The binder covers a patch of helix, strand and loop on the response regulator MprA from Planctomycetota, where nonpolar side chains lie among charged ones and exposed backbone groups.

Target sequence: MQLTHPNVLITDDDRDFRLSLADALTRRGYAPVLAADGIEALDVIRHGNIHLALMDVHMPRLDGLGTLETVRSQHPDMPCILMSAELDDAIVARAIALRTPEVLRKPFRLQVLAEKIQRLMDAAYRIR

Starting minibinder, 64 residues: NYEFTPEEYLVAARYYMLRVFEGFSKEEAKKEVKKLAKEYGVKDFDKFFKEFLEYQKEILGDLN

All structures and effects on binding described here are computed, not measured.

The binder's first helix lies against a target helix bearing Asp89, Val92, Ala93, Ile96 and Ala97, and reaches Leu87 in a loop and Val103 and Arg105 in a strand. Its third helix and the following loop cover target Ile96, Arg99, Pro101 and Glu102. Each trial makes one or more swaps in the reference, meaning the best binder so far, and is compared with it. The starting design is the first reference.

## Trial 1: Position 59

What happens on swapping Ile59 to Leu?

Result: Predicted binding is much weaker. Ile59, in the binder's third helix, rests against target Arg99 and Pro101. Leucine is the same size but branches farther from the backbone. The variant cannot be placed reliably on the target, so contacts do not explain why this modest change costs so much.

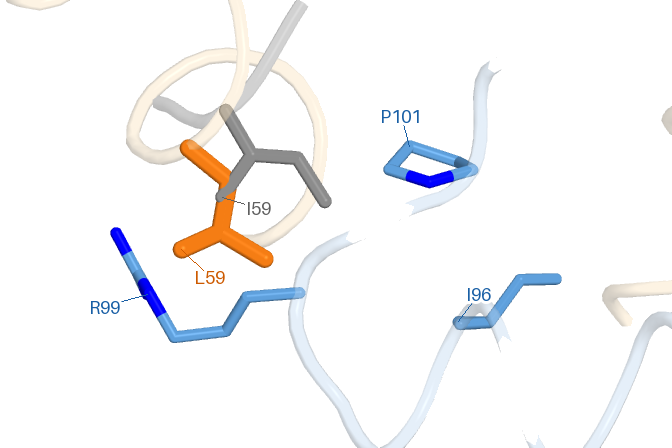
Ile59 to Leu is overlaid on the reference pose, with the old side chain gray, the new one orange, and target Ile96, Arg99 and Pro101 blue. Each close-up shows one of several predicted models, with close polar atoms joined by dashes; the description keeps to bonds found in a majority of the models.

## Trial 2: Position 60

How does the binder respond to swapping Leu60 to Gly?

Result: The swap is predicted to diminish binding greatly. Leu60, in the loop after the third helix, touches target Pro101 and Glu102. Glycine removes that side chain and loosens the backbone, which the starting design may be unable to afford. No dependable bound structure emerges.

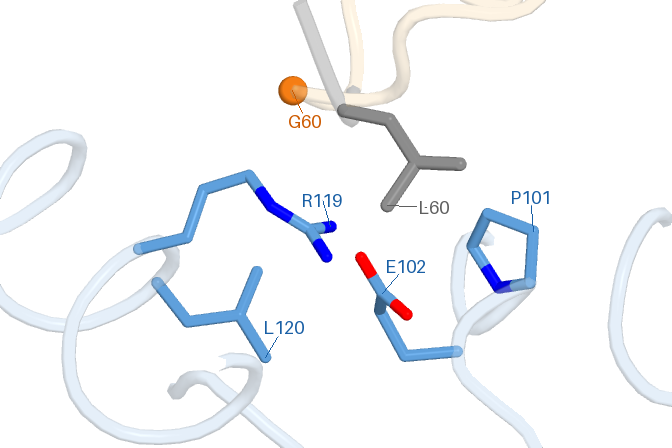
Leu60 to Gly is superimposed on the reference pose near target Pro101, Glu102 and Arg119.

## Trial 3: Position 13

What does Ala13 to Ile do in the first helix?

Result: This variant is expected to be a far weaker binder. The methyl group of Ala13 nestles among target Asp89, Val92 and Ala93. A larger, branched side chain probably crowds the meeting point of the two helices, though the variant's position is too uncertain to confirm this.

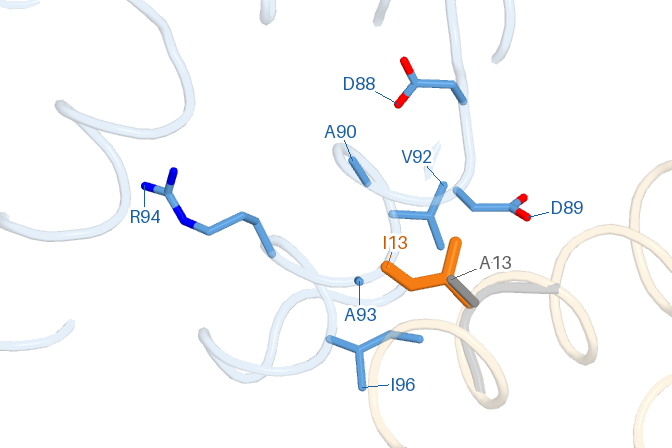
Ala13 to Ile is laid onto the reference pose among target Asp89, Val92, Ala93 and Ile96.

## Trial 4: Positions 21 and 55

How do Phe21 to Arg and Tyr55 to Gln fare together?

Result: The pair is predicted to diminish binding sharply, and no clear binding mode is found. In the reference, Phe21 lies against target Leu87 and Arg105, while Tyr55 contacts target Ile96 and Arg99 and hydrogen-bonds to the Ile96 backbone. Losing either ring could matter, as could placing a positive charge near Arg105.

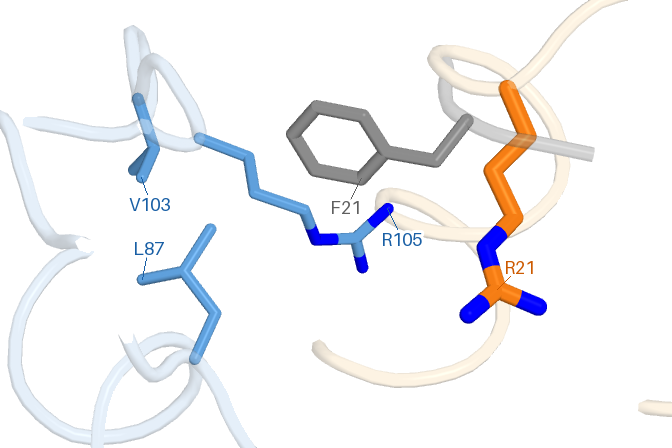
Phe21 to Arg is overlaid on the reference pose beside target Leu87, Val103 and Arg105.

## Trial 5: Positions 9 and 10

What follows from Tyr9 to Phe with Leu10 to Trp?

Result: Predicted binding is far weaker. Early in the first helix, Tyr9 covers target Ile96 and Ala97, and Leu10 meets target Asp89. One swap removes a hydroxyl and the other adds a bulky double ring. With both made at once and no trustworthy pose, neither can be singled out.

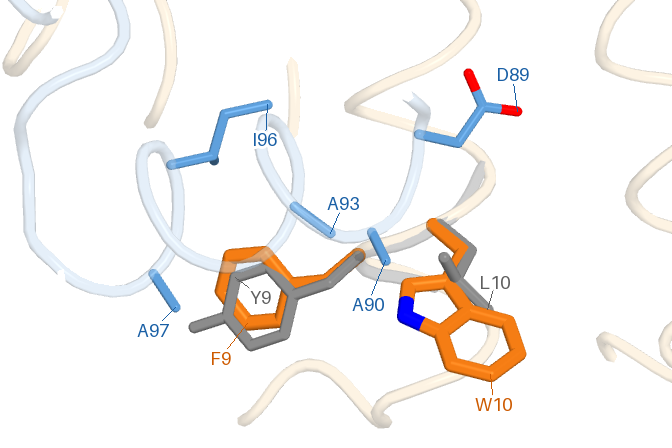
Tyr9 to Phe and Leu10 to Trp are set on the reference pose near target Asp89, Ala93, Ile96 and Ala97.

## Trial 6: Position 10

What is the effect of Leu10 to Asp?

Result: A much weaker binder is expected. The swap replaces a nonpolar contact with target Asp89 by a second negative charge. Repulsion is a plausible cause, although the modelled complex is too uncertain to establish new contacts.

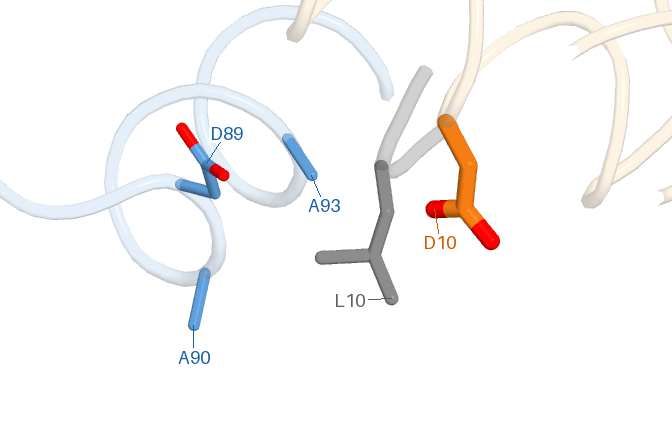
Leu10 to Asp is shown with target Asp89, Ala90 and Ala93.

## Trial 7: Positions 13 and 59

What if Ala13 to Ile is paired with Ile59 to Glu?

Result: Predicted binding is much weaker, with no reliable placement. Glutamate could in principle pair with target Arg99, which Ile59 touches, but it offers less nonpolar surface to target Pro101. Whatever it does, it fails to offset Ile13, which is already costly alone.

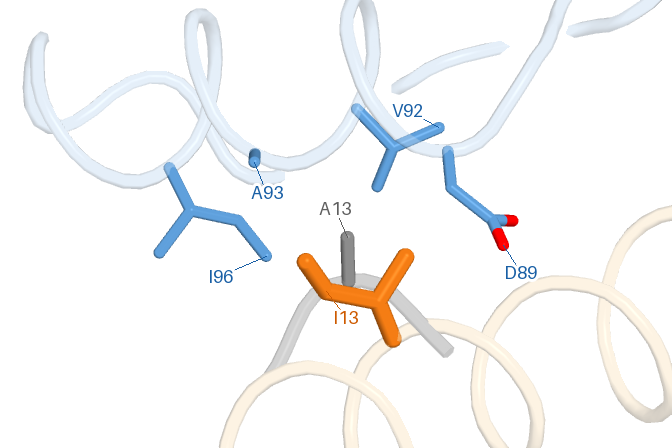
Ala13 to Ile appears with target Asp89, Val92, Ala93 and Ile96.

## Trial 8: Positions 21 and 60

How does the design take Phe21 to Lys plus Leu60 to Asn?

Result: These swaps are predicted to diminish binding greatly. Polar side chains replace the ring on target Leu87 and Arg105 and the leucine on target Pro101 and Glu102. Lost nonpolar contact may be responsible, but the bound arrangement is unresolved. The starting design remains the reference.

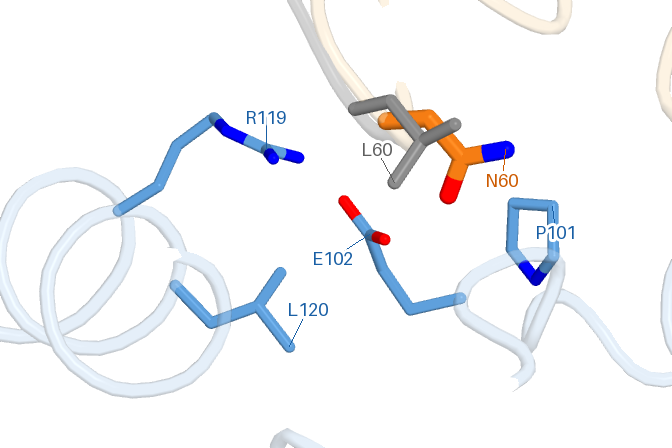
Leu60 to Asn is superimposed on the reference pose by target Pro101, Glu102 and Arg119.

## Trial 9: Positions 9 and 59

What comes of combining Tyr9 to Leu with Ile59 to Leu?

Result: Predicted binding is stronger, and both swaps enter the reference. Each leucine keeps its predecessor's target partners: Ile96 and Ala97 for Leu9, Arg99 and Pro101 for Leu59. Elsewhere, binder Phe21 gains contact with target Val103 and binder Phe52 with target Ile96, while binder Tyr16 loses its hydrogen bond to the target Pro101 backbone.

Since Leu59 alone fares poorly in trial 1, Leu9 makes the difference between those two variants, though it is not tested by itself. Being smaller than tyrosine, it may let the binder settle more snugly around target Ile96.

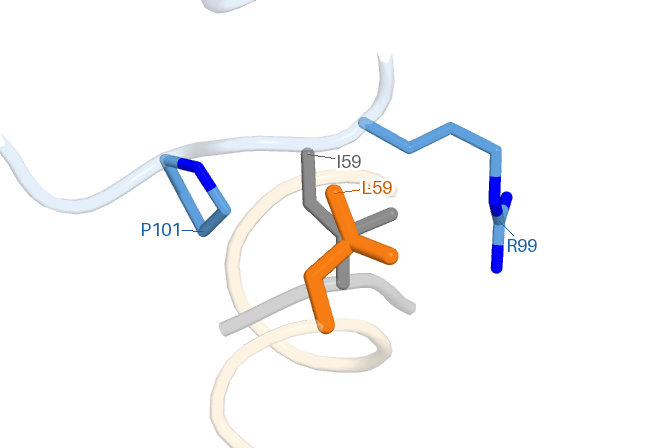
Ile59 to Leu is shown against target Arg99 and Pro101.

## Trial 10: Positions 12 and 16

What do Ala12 to Arg and Tyr16 to Phe do together?

Result: The variant is expected to be a far weaker binder, and its pose is uncertain. Ala12 only grazes target Ile96, and arginine brings bulk and charge to that nonpolar spot. Tyr16 contacts target Val92 and Val103 and hydrogen-bonds to the Val103 backbone, using a hydroxyl that phenylalanine lacks. Either swap could account for the loss.

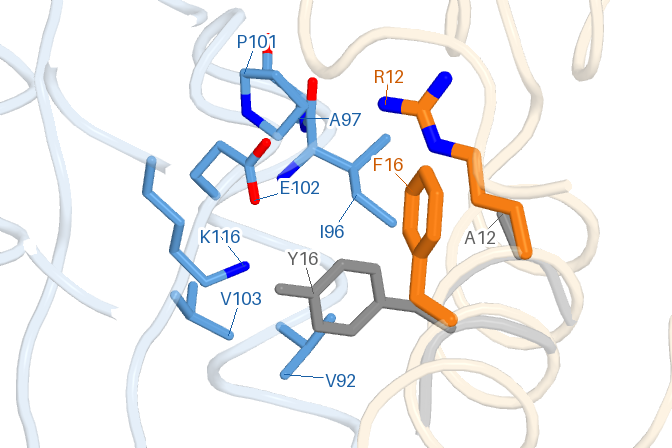
Tyr16 to Phe and Ala12 to Arg are overlaid on the reference pose near target Val92, Ile96 and Val103.

## Trial 11: Positions 14 and 21

How does Arg14 to Phe with Phe21 to Trp compare?

Result: Predicted binding is much weaker. Phenylalanine cannot form the salt bridge that Arg14 makes with target Asp89. Tryptophan stays aromatic but may be too large for the place Phe21 occupies against target Leu87, Val103 and Arg105. No credible complex is available to distinguish these explanations.

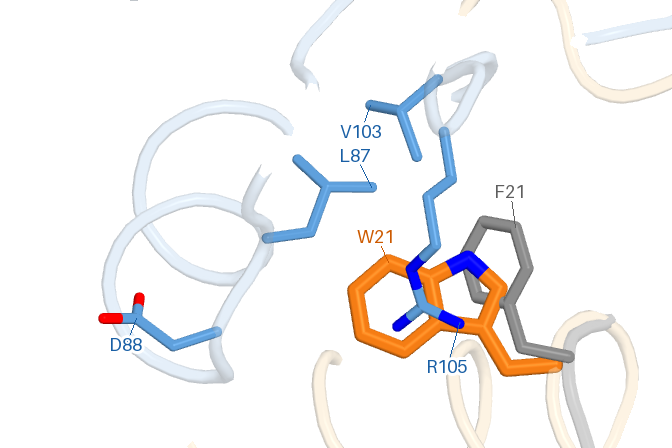
Phe21 to Trp is laid onto the reference pose beside target Leu87, Val103 and Arg105.

## Trial 12: Position 56

What does Gln56 to Met change in the third helix?

Result: It is predicted to diminish binding sharply. Gln56 has no consistent target partner, whereas Met56 reaches target Ile96. However, binder Phe52 loses its contact with Ile96, binder Met17 leaves target Leu87, and binder Tyr16 loses its hydrogen bond to the target Val103 backbone. The new nonpolar contact seems to come at the expense of the wider fit.

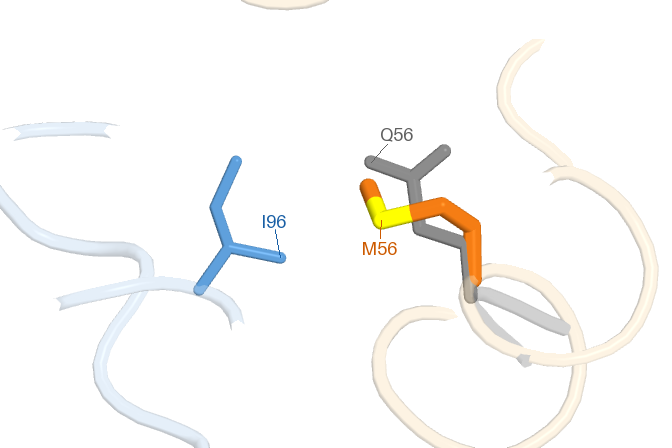
Gln56 to Met is shown near target Ile96, with the reference binder laid onto the variant's pose.

## Trial 13: Positions 12 and 60

What happens with Ala12 to Val and Leu60 to Ile?

Result: A far weaker binder is expected, with no well-defined pose. In the reference, Ala12 brushes target Ile96 and Leu60 rests on target Pro101, Glu102 and Arg119. Both replacements remain nonpolar but branch next to the backbone, which might strain the helix or restrict the loop.

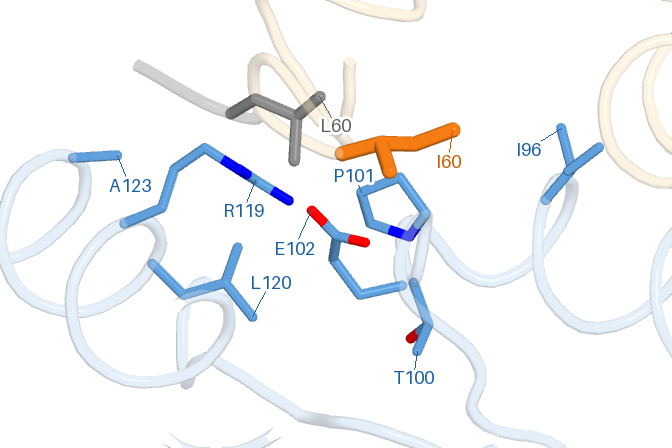
Leu60 to Ile is set on the reference pose near target Pro101, Glu102, Arg119 and Leu120.

## Trial 14: Positions 10 and 16

How do Leu10 to Tyr and Tyr16 to Trp affect the design?

Result: Together they are predicted to diminish binding greatly. Both enlarge side chains facing the target, one at Asp89 and the other at Val92 and Val103. Tryptophan also lacks the hydroxyl that bonds to the Val103 backbone. Crowding and the lost bond are only possibilities, since the variant has no reliable placement.

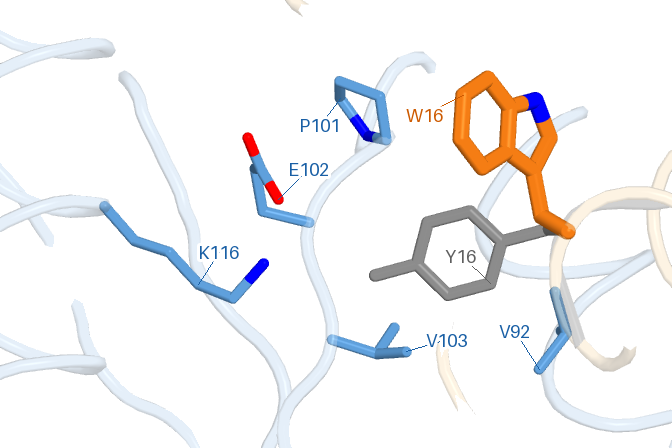
Tyr16 to Trp is superimposed on the reference pose among target Val92, Glu102, Val103 and Lys116.

## Trial 15: Positions 10 and 55

Where do Leu10 to Ile and Tyr55 to Asp leave the binder?

Result: Predicted binding is far weaker. Leu10 sits against target Asp89, but Ile10 merely skims Asp89, Ala90 and Ala93. Tyr55 covers target Ile96 and Arg99 and hydrogen-bonds to both backbones, whereas the short Asp55 hardly reaches Arg99 despite its opposite charge.

Binder Phe21 and Phe52 also lose target Val103 and Ile96, respectively, although binder Tyr16 regains its bond to the target Pro101 backbone. The missing tyrosine is a likely contributor, but neither swap is tested alone.

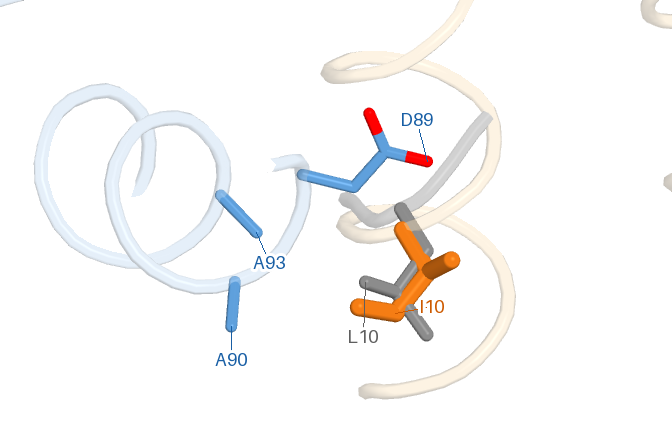
Leu10 to Ile appears beside target Asp89, Ala90 and Ala93.

## Trial 16: Position 60

What does Leu60 to Gly do in a reference carrying Leu9 and Leu59?

Result: The swap is predicted to boost binding and joins the reference. The leucine's contacts with target Pro101, Glu102 and Arg119 give way to a hydrogen bond from the Gly60 backbone to Arg119. Binder Gln56 now touches Pro101 and hydrogen-bonds to its backbone, and binder Asp62 comes against Arg119.

Glycine's flexibility may let the loop draw closer to the target. The same swap has the opposite outcome in trial 2, so its benefit depends on one or both of the leucines at positions 9 and 59.

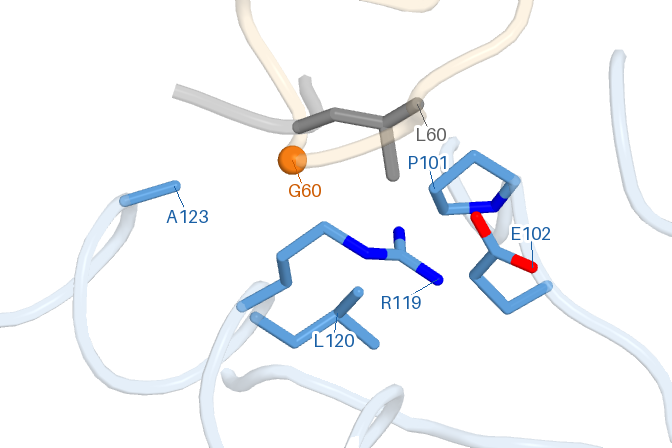
Leu60 to Gly is shown with target Pro101, Glu102, Arg119, Leu120 and Ala123.

## Trial 17: Positions 53 and 59

What is the effect of Leu53 to Met together with Leu59 to Ile?

Result: Predicted binding is weaker, and the reference stands. Neither residue at position 53 makes lasting contact with the target, and Ile59 meets target Arg99 and Pro101 as Leu59 does. Yet binder Gln56 loses its contact and hydrogen bond with Pro101, and binder Gly60 loses its bond to target Arg119. Either swap may shift the end of the third helix.

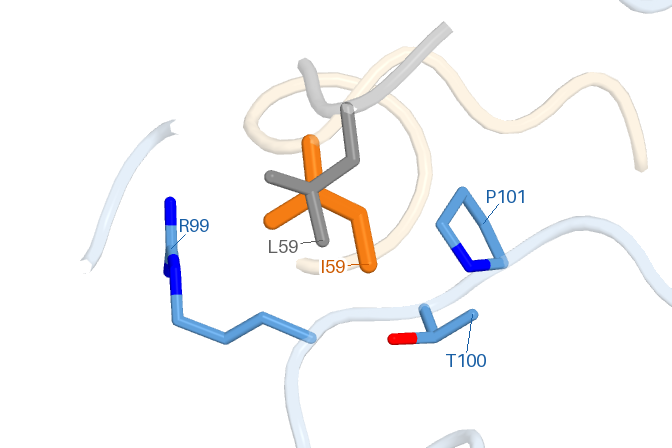
Leu59 to Ile is shown near target Arg99, Thr100 and Pro101.

## The best design and what the target favors

The best design comes from trial 16 and carries Tyr9 to Leu, Ile59 to Leu and Leu60 to Gly. Its interface is modelled with confidence, and its predicted binding is much stronger than that of the starting design.

Final sequence: NYEFTPEELLVAARYYMLRVFEGFSKEEAKKEVKKLAKEYGVKDFDKFFKEFLEYQKELGGDLN

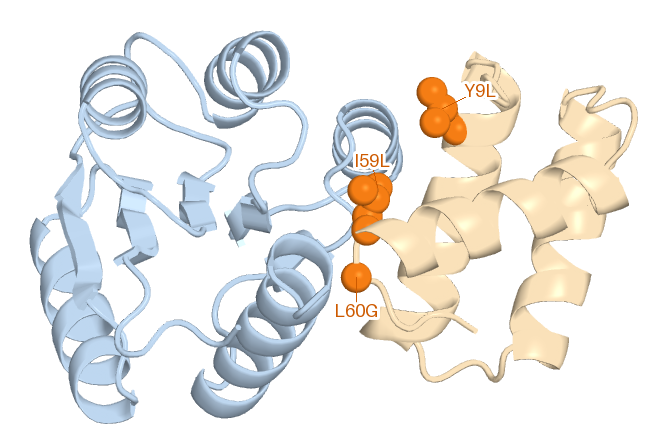
The whole final complex shows the target in pale blue and the binder in pale orange, with side chains that differ from the start as orange spheres.

Along the binder's first helix, the predictions favor leucine at position 9 against target Ile96 and Ala97, and a small alanine at 13 against target Val92 and Ala93. Target Asp89 is met by nonpolar Leu10 and a salt bridge from Arg14. Tyr16 supplies both a ring and hydrogen bonds, reaching target Glu102, Lys116 and the Val103 backbone in the best design, while Met17 and Phe21 cover target Leu87. Support for positions 14, 16 and 21 rests on contacts and paired swaps, and for 17 on contacts alone.

In the third helix, the favored arrangement puts aromatic Phe52 and Tyr55 on target Ile96 and Leu59 on target Arg99 and Pro101, with Tyr55 and Gln56 hydrogen-bonding to the target backbone. With Leu9 and Leu59 present, the predictions favor glycine at 60, whose backbone binds target Arg119 alongside a salt bridge from binder Asp62.

The predictions argue against bulk at binder position 13, negative charge at 10 and methionine at 56 and, less directly, against replacing the rings at 16, 21 and 55. They favor judging each swap in context, since Leu59 and Gly60 each diminish predicted binding when placed alone in the starting design, yet both belong to the best one.